# A nanobody against a Lactococcus LanC family protein

The binder covers a largely helical, hydrophobic surface edged with polar side chains. This surface belongs to a lanthionine synthetase LanC family protein from Lactococcus, possibly a single domain of it. Every structure and binding outcome here is computed, and none comes from experiment.

Target sequence: MFLLTYNFEKYEKQIIKIANGMDVKFSKSMDFEKGLSGIAYFLLMVYQKTGNKKYLSWADEQLRTCKLFIKNKKLYNFYTKSYEEGFLKGYEGYKFIKELRRKL

Starting nanobody sequence: QVQLAESGGGLVQPGGSLRLSCSASGGSSDPPYTGWYRQAPGKQRELVASILTPPLPLTNYADSVKGRFTISRDNVEKRVYLEMNNLKPEDTAVYYCNAATIAGEYWGQGTQVTVSS

Computed backbone of the complex, before any changes:
């Protein structure tokens, strides 16, 4: 995450190689810290730097998958085995990444 | 690790204004996510406003504070502010700063905001 924000120009080829491996349909979790919300955020950042719309499409599918695990503004976290609200482990992370997508 | 310090709370009359500040120190002192939460006596802690900065600043507000509160980030001072205008008695609560990095989630100790005649 931090390498993308500070160092895309320096590490472009490595970042793109990683991004091209992240057409992930399912993950062990849906959260920002360890799951699909975080992967989607990474792909949206690469889209913004490259303009390649495949990353946008992959992130859209991942966010749709995350939505299936949301109830009452909480996101199920497969590692904590509970519904979580916060940014890293729960709903707040998903909500911000969905809002980022909407503005792109 | 990251330590958060809140300031700017106090007593104010209805319709008044306050500005809360949250600063981070220790670790990497530049968390990308900062949220302001509040907890009134006998109520659950609730999100008030939050900000995520890279790649562009994105903000989120509770419906009860939209149009009255503004969250912002000063990248030079490394501070996050909550500007609270047109305060109402129901805004009375302890306000907590929350920050998230890849290393974890951190909370401040809270600052009291009291809106009363």

Residues are numbered sequentially along each chain, without an antibody numbering scheme. At the outset, the binder's CDR1 loop meets target Phe2, Phe87, Glu92 and Phe96. CDR2 stretches from target Tyr41 and Met45 to Phe96, Leu100 and Lys103, while CDR3 reaches Phe2, Phe87 and Leu88.

All mutations are in the binder. Each mutant is built on the running best and compared with it, beginning with the starting design.

## Mutant 1

Should Tyr33Thr + Glu105Leu bind worse than the running best?

Result: Yes, predicted binding is far worse, and no reliable pose emerges. In CDR1, Tyr33 lies against target Phe87 and Phe96 and hydrogen-bonds to Glu92. Threonine has neither its ring nor its reach. Glu105 in CDR3 only grazes target Leu88, so losing the tyrosine is the likelier cause, though the pair cannot be separated.

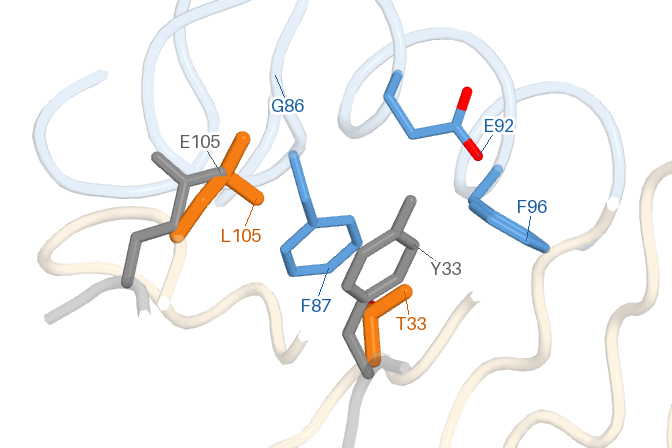
Tyr33Thr + Glu105Leu laid onto the earlier pose near target Phe87, Glu92 and Phe96, with old side chains gray, new ones orange and target residues blue. The close-ups each come from a single predicted structure, whose polar contacts are dashed; the description keeps to bonds found in a majority of the models.

## Mutant 2

How would Ile51Glu + Leu58Ile change the interaction?

Result: It is predicted to weaken it, and the binder's placement becomes uncertain. In CDR2, Leu58 rests on target Phe96, Leu100 and Lys103, a surface that isoleucine's earlier branching may fit poorly. Ile51 only brushes target Phe96, but a charge there could unsettle the loop.

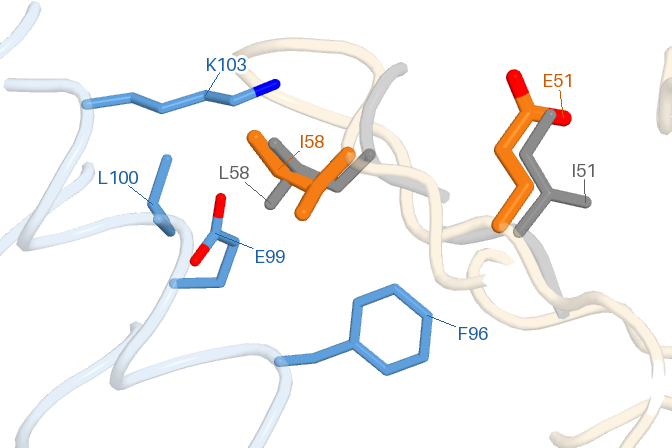
Leu58Ile and Ile51Glu near target Phe96, Glu99, Leu100 and Lys103.

## Mutant 3

Would Pro32Ile + Pro57Val + Ile102Gln leave binding unaffected?

Result: No, predicted binding rises sharply. Where Pro32 in CDR1 met target Phe2, isoleucine reaches Tyr6, Phe32 and Phe87, aromatics well suited to a hydrophobic side chain. Gln102 in CDR3 keeps target Phe2 and adds Leu3, and binder Leu56 gains target Leu104. Position 57 in CDR2 makes no lasting contact either way. The credit cannot yet be divided, and all three mutations enter the running best.

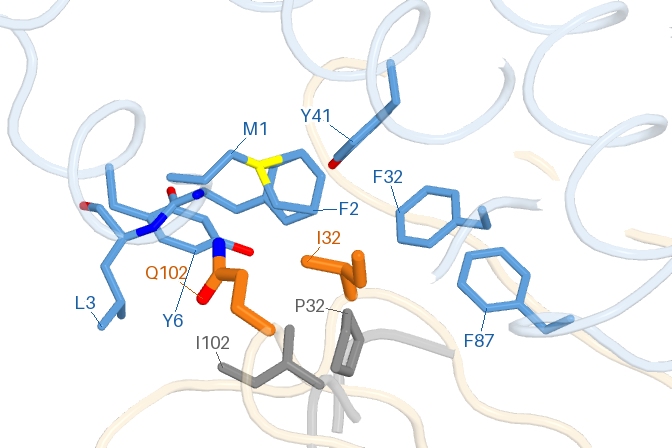
Pro32Ile and Ile102Gln among target Phe2, Leu3, Tyr6, Phe32 and Phe87.

## Mutant 4

Should we expect weaker binding from Ser29Val + Tyr33Phe + Leu52Phe?

Result: Yes, it is predicted to be much weaker, with no trustworthy pose. Phe33 lacks the hydroxyl that bonds to target Glu92. Leu52 in CDR2 already sits against target Phe87 and Phe96, where a ring might crowd. Ser29 in CDR1 hardly meets target Leu3, making it a less obvious cause.

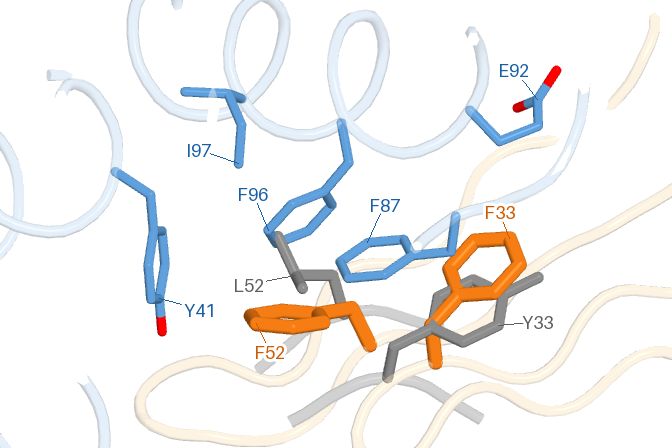
Leu52Phe and Tyr33Phe near target Phe87, Glu92 and Phe96.

## Mutant 5

What would Tyr33Phe + Gln102Met + Glu105Trp do to the interaction?

Result: It is predicted to weaken it greatly, and the modelled complex is unreliable. The Tyr33 hydroxyl is again missing. Methionine also removes the amide beside target Phe2 and Leu3, and tryptophan adds bulk where Glu105 now leans on target Leu88. Any of these could contribute.

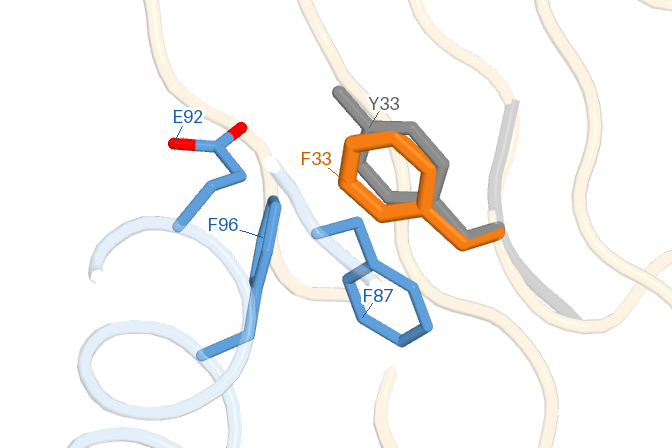
Tyr33Phe laid onto the earlier pose beside target Phe87, Glu92 and Phe96.

## Mutant 6

Is it true that Ser29Phe + Pro54Gly makes no difference?

Result: No, predicted binding drops steeply. Pro54 in CDR2 touches target Tyr6 and Met45, and its backbone hydrogen-bonds to Tyr41. Glycine keeps none of this, and Phe29 finds no lasting partner. Binder Pro55 also loses target Gln48 and Leu100, and binder Leu56 loses Leu100, suggesting that a more flexible loop slips away.

A new salt bridge from binder Arg45 to target Glu85 does not compensate, nor does a hydrogen bond from binder Glu105 to the backbone of target Phe87.

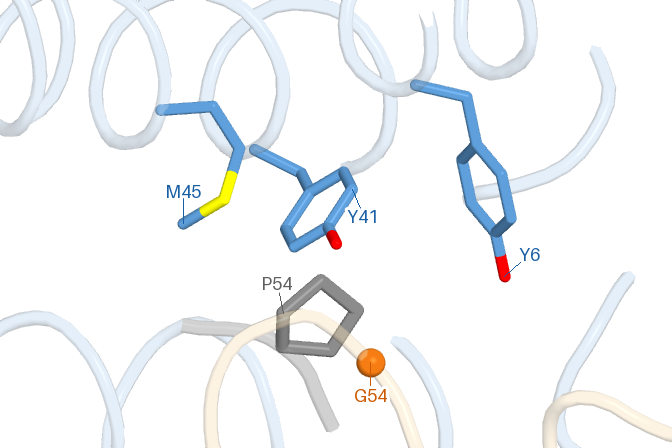
Pro54Gly beside target Tyr6, Tyr41 and Met45.

## Mutant 7

Should Glu105Ser bind worse than the running best?

Result: No, it is predicted to bind better. Glutamate pressed against target Leu88, whereas serine only skims it, and binder Leu56 loses target Leu104. These reduced contacts do not explain the gain, though removing a charge beside a hydrophobic residue may help. Ser105 is carried forward.

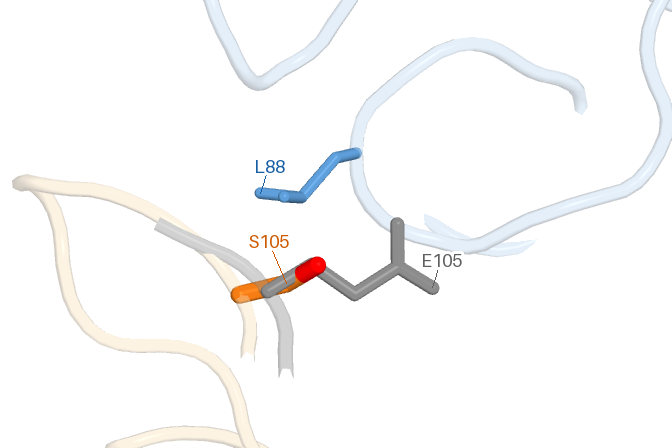
Glu105Ser beside target Leu88.

## Mutant 8

How would Ala100Val + Thr101Val change the interaction?

Result: It is predicted to strengthen it. In CDR3, Val100 meets target Phe87 and Leu88 just as alanine did, perhaps filling the space more snugly. Position 101 has no persistent target contact before or after, but could affect loop shape. Neither mutation is isolated, and both join the running best.

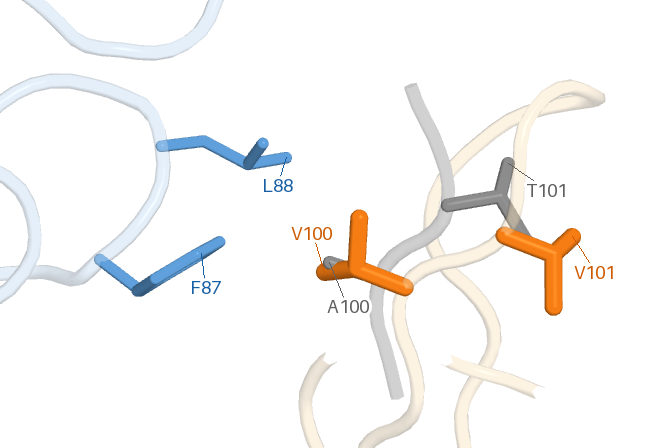
Ala100Val and Thr101Val near target Phe87 and Leu88.

## Mutant 9

Would binding be unaffected by Ile32Tyr + Leu56Asp?

Result: No, predicted binding falls a long way, and no dependable pose is found. In the running best, Ile32 nestles against target Phe2 and Phe32, where tyrosine may be too large. Leu56 in CDR2 lies on target Leu100 and Lys103. Aspartate could in principle pair with that lysine, but gives up hydrophobic contact.

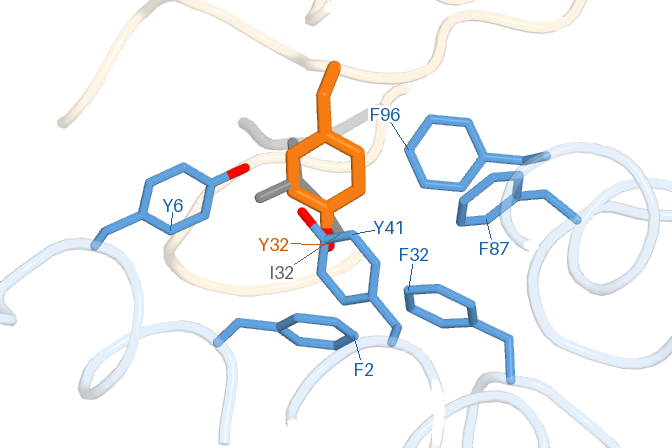
Ile32Tyr among target Phe2, Tyr6, Phe32, Tyr41 and Phe87.

## Mutant 10

Should Ile51Leu + Pro55Glu bind less well than the running best?

Result: Yes, far less well in the prediction, which leaves the pose unresolved. Pro55 in CDR2 fits against target Met45, Gln48 and Leu100. Glutamate would loosen the backbone and bring charge to a mostly nonpolar patch. Ile51Leu, at the edge of target Phe96, looks milder but cannot be cleared.

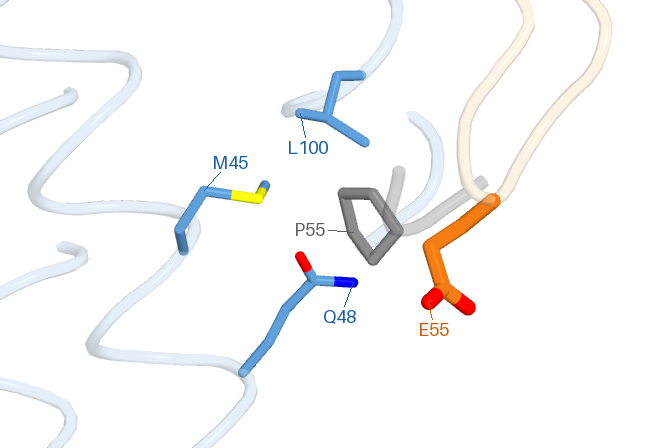
Pro55Glu near target Met45, Gln48 and Leu100.

## Mutant 11

What effect would Ser50Ile + Gln102Tyr have?

Result: Much weaker binding is predicted, without a credible pose. Ser50 in CDR2 touches target Phe96 and hydrogen-bonds to Glu92. Isoleucine cannot make that bond and may crowd the carboxylate. Tyrosine, meanwhile, puts a large ring where Gln102 now lightly brushes target Met1, Phe2 and Leu3.

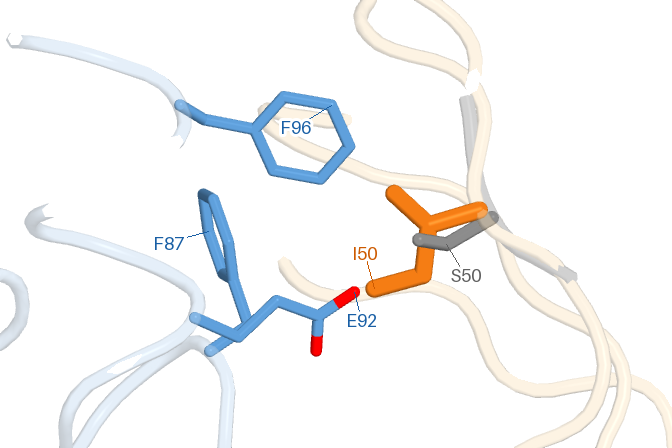
Ser50Ile laid onto the earlier pose near target Phe87, Glu92 and Phe96.

## Mutant 12

Is it true that Pro54Phe + Val100Ala leaves binding as it is?

Result: No, a large drop is predicted. Phe54 keeps the backbone bond to target Tyr41 and adds contact with Tyr6 and Met45, while Ala100 still meets target Phe87 and Leu88. Binder Ile32, Gln102 and Ser105 also settle against target Tyr41, Phe2 and Leu88, respectively. The contacts do not account for the loss, which may reflect giving up proline's rigidity or valine's bulk.

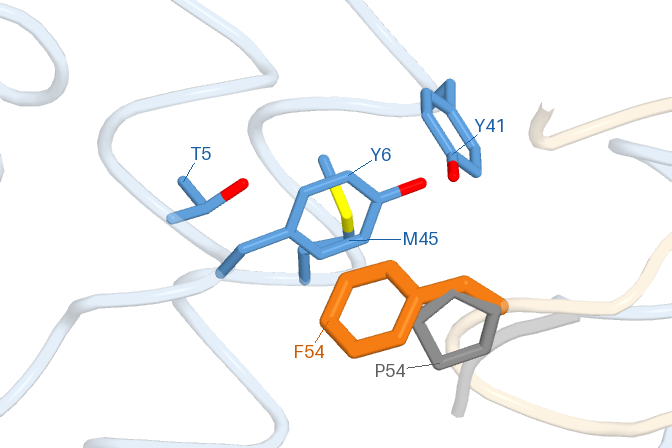
Pro54Phe near target Thr5, Tyr6, Tyr41 and Met45.

## Mutant 13

Should Ile32Leu bind worse than the running best?

Result: Yes, it is predicted to bind far worse. Leucine keeps target Phe32 but trades Phe2 for Tyr41 and Phe87, and the backbone bond from binder Pro54 to target Tyr41 disappears. Leucine and isoleucine are isomers, so shape appears to matter here beyond size or hydrophobicity.

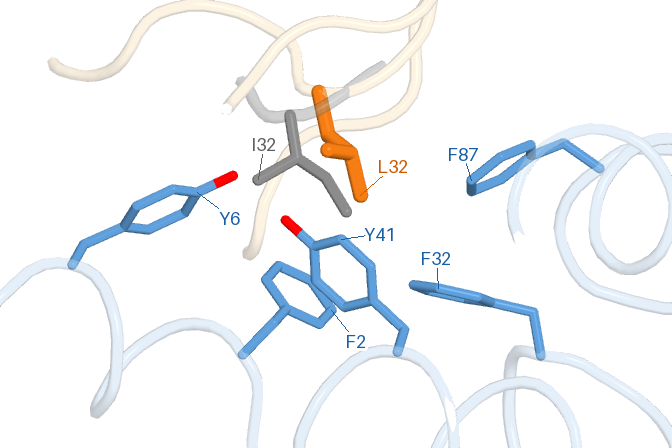
Ile32Leu among target Phe2, Tyr6, Phe32, Tyr41 and Phe87.

## Mutant 14

How would Gln102Ile change the interaction?

Result: It is predicted to weaken it considerably. Restoring the starting residue replaces light contact with target Met1, Phe2 and Leu3 by firmer contact with Phe2. This single mutation shows that glutamine is preferred in this design, although the contacts do not reveal why. A flexible polar side chain may suit the edge of the interface.

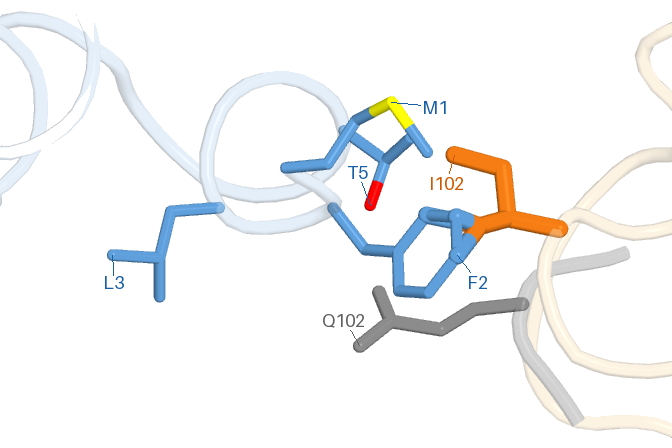
Gln102Ile near target Met1, Phe2, Leu3 and Thr5.

## Mutant 15

Would Ser28Tyr + Ile51Thr + Ser105Thr leave binding unchanged?

Result: No, predicted binding drops heavily and the pose is in doubt. Ser28 in CDR1 has no regular target partner, while Ile51 and Ser105 only skim target Phe96 and Leu88, respectively. Such slight contacts explain little. Every mutant altering Ile51 so far loses its pose, hinting at a role in supporting CDR2, but each carries other mutations.

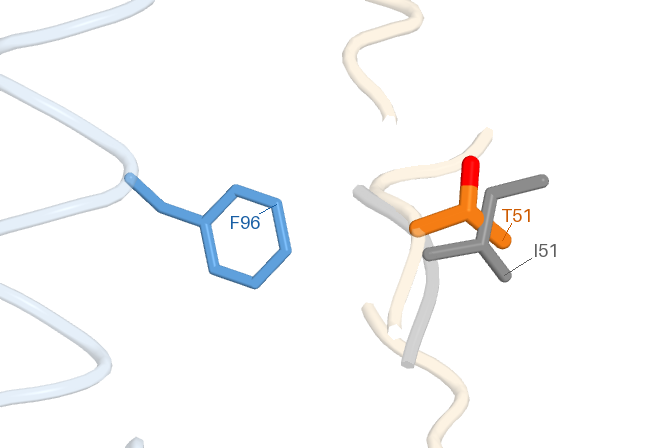
Ile51Thr near target Phe96.

## Mutant 16

Should we expect Asp30Ile + Leu56Ile + Leu58Val to bind worse?

Result: Yes, much worse binding is predicted. Val58 keeps target Phe96, Glu99 and Leu100 but no longer reaches Lys103, a plausible cost of shortening the side chain. Ile56 retains target Leu100 and Lys103. In CDR1, Ile30 forms a backbone hydrogen bond to target Tyr6, which aspartate only grazed. Neither this nor new contacts from binder Leu47 to target Glu92 and binder Asn60 to target Lys95 offsets the loss.

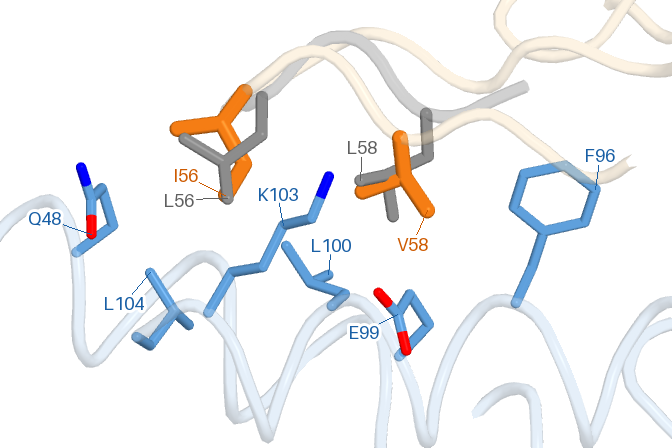
Leu58Val and Leu56Ile near target Phe96, Glu99, Leu100 and Lys103.

## Mutant 17

What would Ile32Met do to the interaction?

Result: It is predicted to weaken it markedly. Methionine keeps target Phe2 and Phe32 and adds Tyr41, so lost contact is not the explanation. Like leucine, it lacks isoleucine's branch next to the backbone and reaches toward target Tyr41. That compact branching may be what fits here.

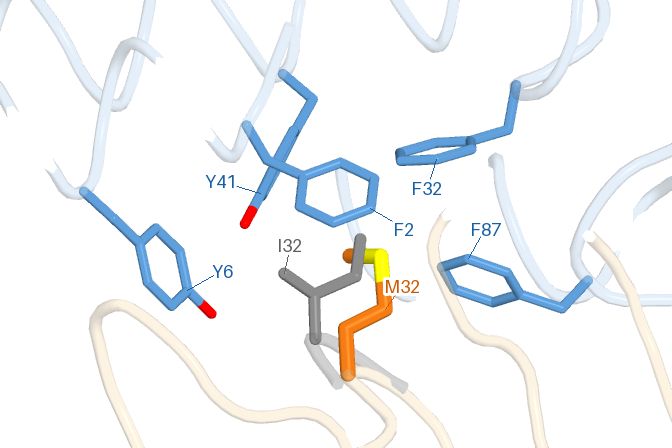
Ile32Met among target Phe2, Tyr6, Phe32, Tyr41 and Phe87.

## Mutant 18

Is it true that Tyr33Phe + Pro55Ala + Leu58Phe has no effect on binding?

Result: No, predicted binding declines sharply, and the binder cannot be placed with confidence. Phe33 forfeits the hydroxyl bond to target Glu92. Ala55 offers less surface to target Met45, Gln48 and Leu100, and Phe58 may be too bulky for leucine's place between target Phe96 and Lys103. Their individual costs are unknown.

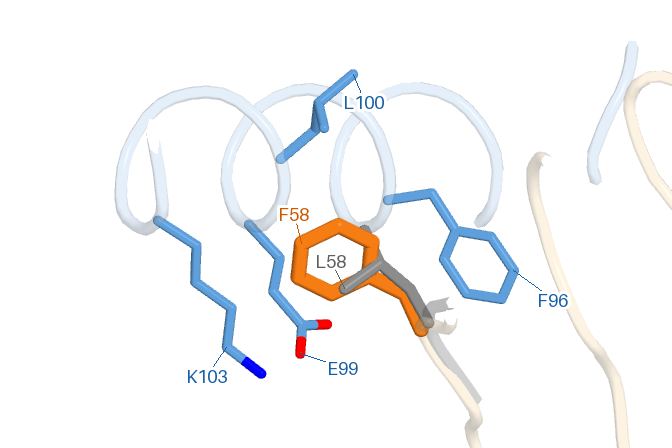
Leu58Phe laid onto the earlier pose near target Phe96, Glu99, Leu100 and Lys103.

## Mutant 19

Should Val100Ala + Gln102Ile bind worse than the running best?

Result: Yes, it is predicted to bind worse. Ala100 keeps target Phe87 and Leu88, while Ile102 settles on target Met1 and Thr5 in place of glutamine's light touch on Met1, Phe2 and Leu3. The loss is smaller than with Gln102Ile alone, so the two positions may influence each other, and valine's own contribution remains uncertain.

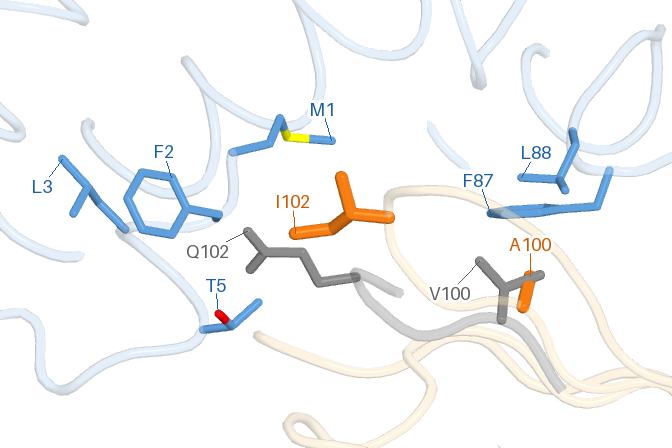
Gln102Ile and Val100Ala near target Met1, Phe2, Thr5, Phe87 and Leu88.

## The final design

Mutant 8 is the overall best, carrying Pro32Ile + Pro57Val + Ala100Val + Thr101Val + Ile102Gln + Glu105Ser. It has a confidently modelled interface and is predicted to bind far better than the starting design.

Final sequence: QVQLAESGGGLVQPGGSLRLSCSASGGSSDPIYTGWYRQAPGKQRELVASILTPPLVLTNYADSVKGRFTISRDNVEKRVYLEMNNLKPEDTAVYYCNAVVQAGSYWGQGTQVTVSS

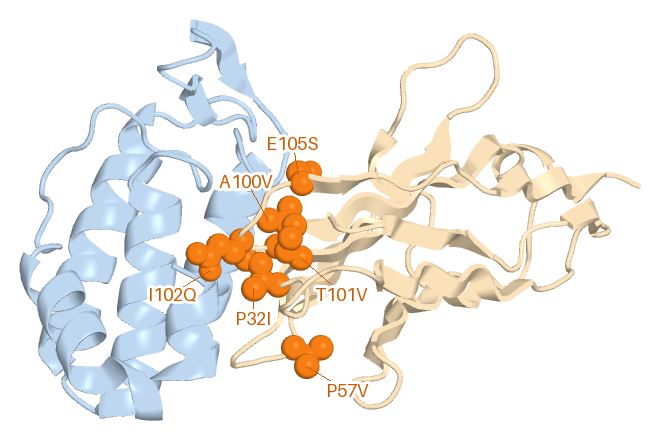
The whole final complex, with the target pale blue, the binder pale orange and side chains that differ from the start as orange spheres.

## What this target wants from a binder

The predictions favor closely fitted hydrophobic side chains around target Phe87 and Phe96, supplied by binder Tyr33 and Leu52, with Val100 bridging target Phe87 and Leu88. They also favor keeping polar partners there: the hydroxyls of binder Tyr33 and Ser50 bond to target Glu92, and framework Asn60 bonds to target Lys95.

Along CDR2, they favor rigid prolines at 54 and 55, by target Tyr41 and Met45, and leucines at 56 and 58, by target Leu100 and Lys103. These preferences are tentative, because they rest on combined mutations.

Single mutations give the clearest guidance. They favor isoleucine over leucine or methionine at binder position 32, against target Phe2 and Phe32. At the rim, they favor glutamine over isoleucine at 102 and serine over glutamate at 105.

The predictions argue against removing the hydroxyls near target Glu92, adding charge to the hydrophobic stretch of CDR2, or replacing well-fitted side chains with larger rings. Extra contact alone is a poor guide on this surface, since several mutants gain it and are still predicted to bind worse.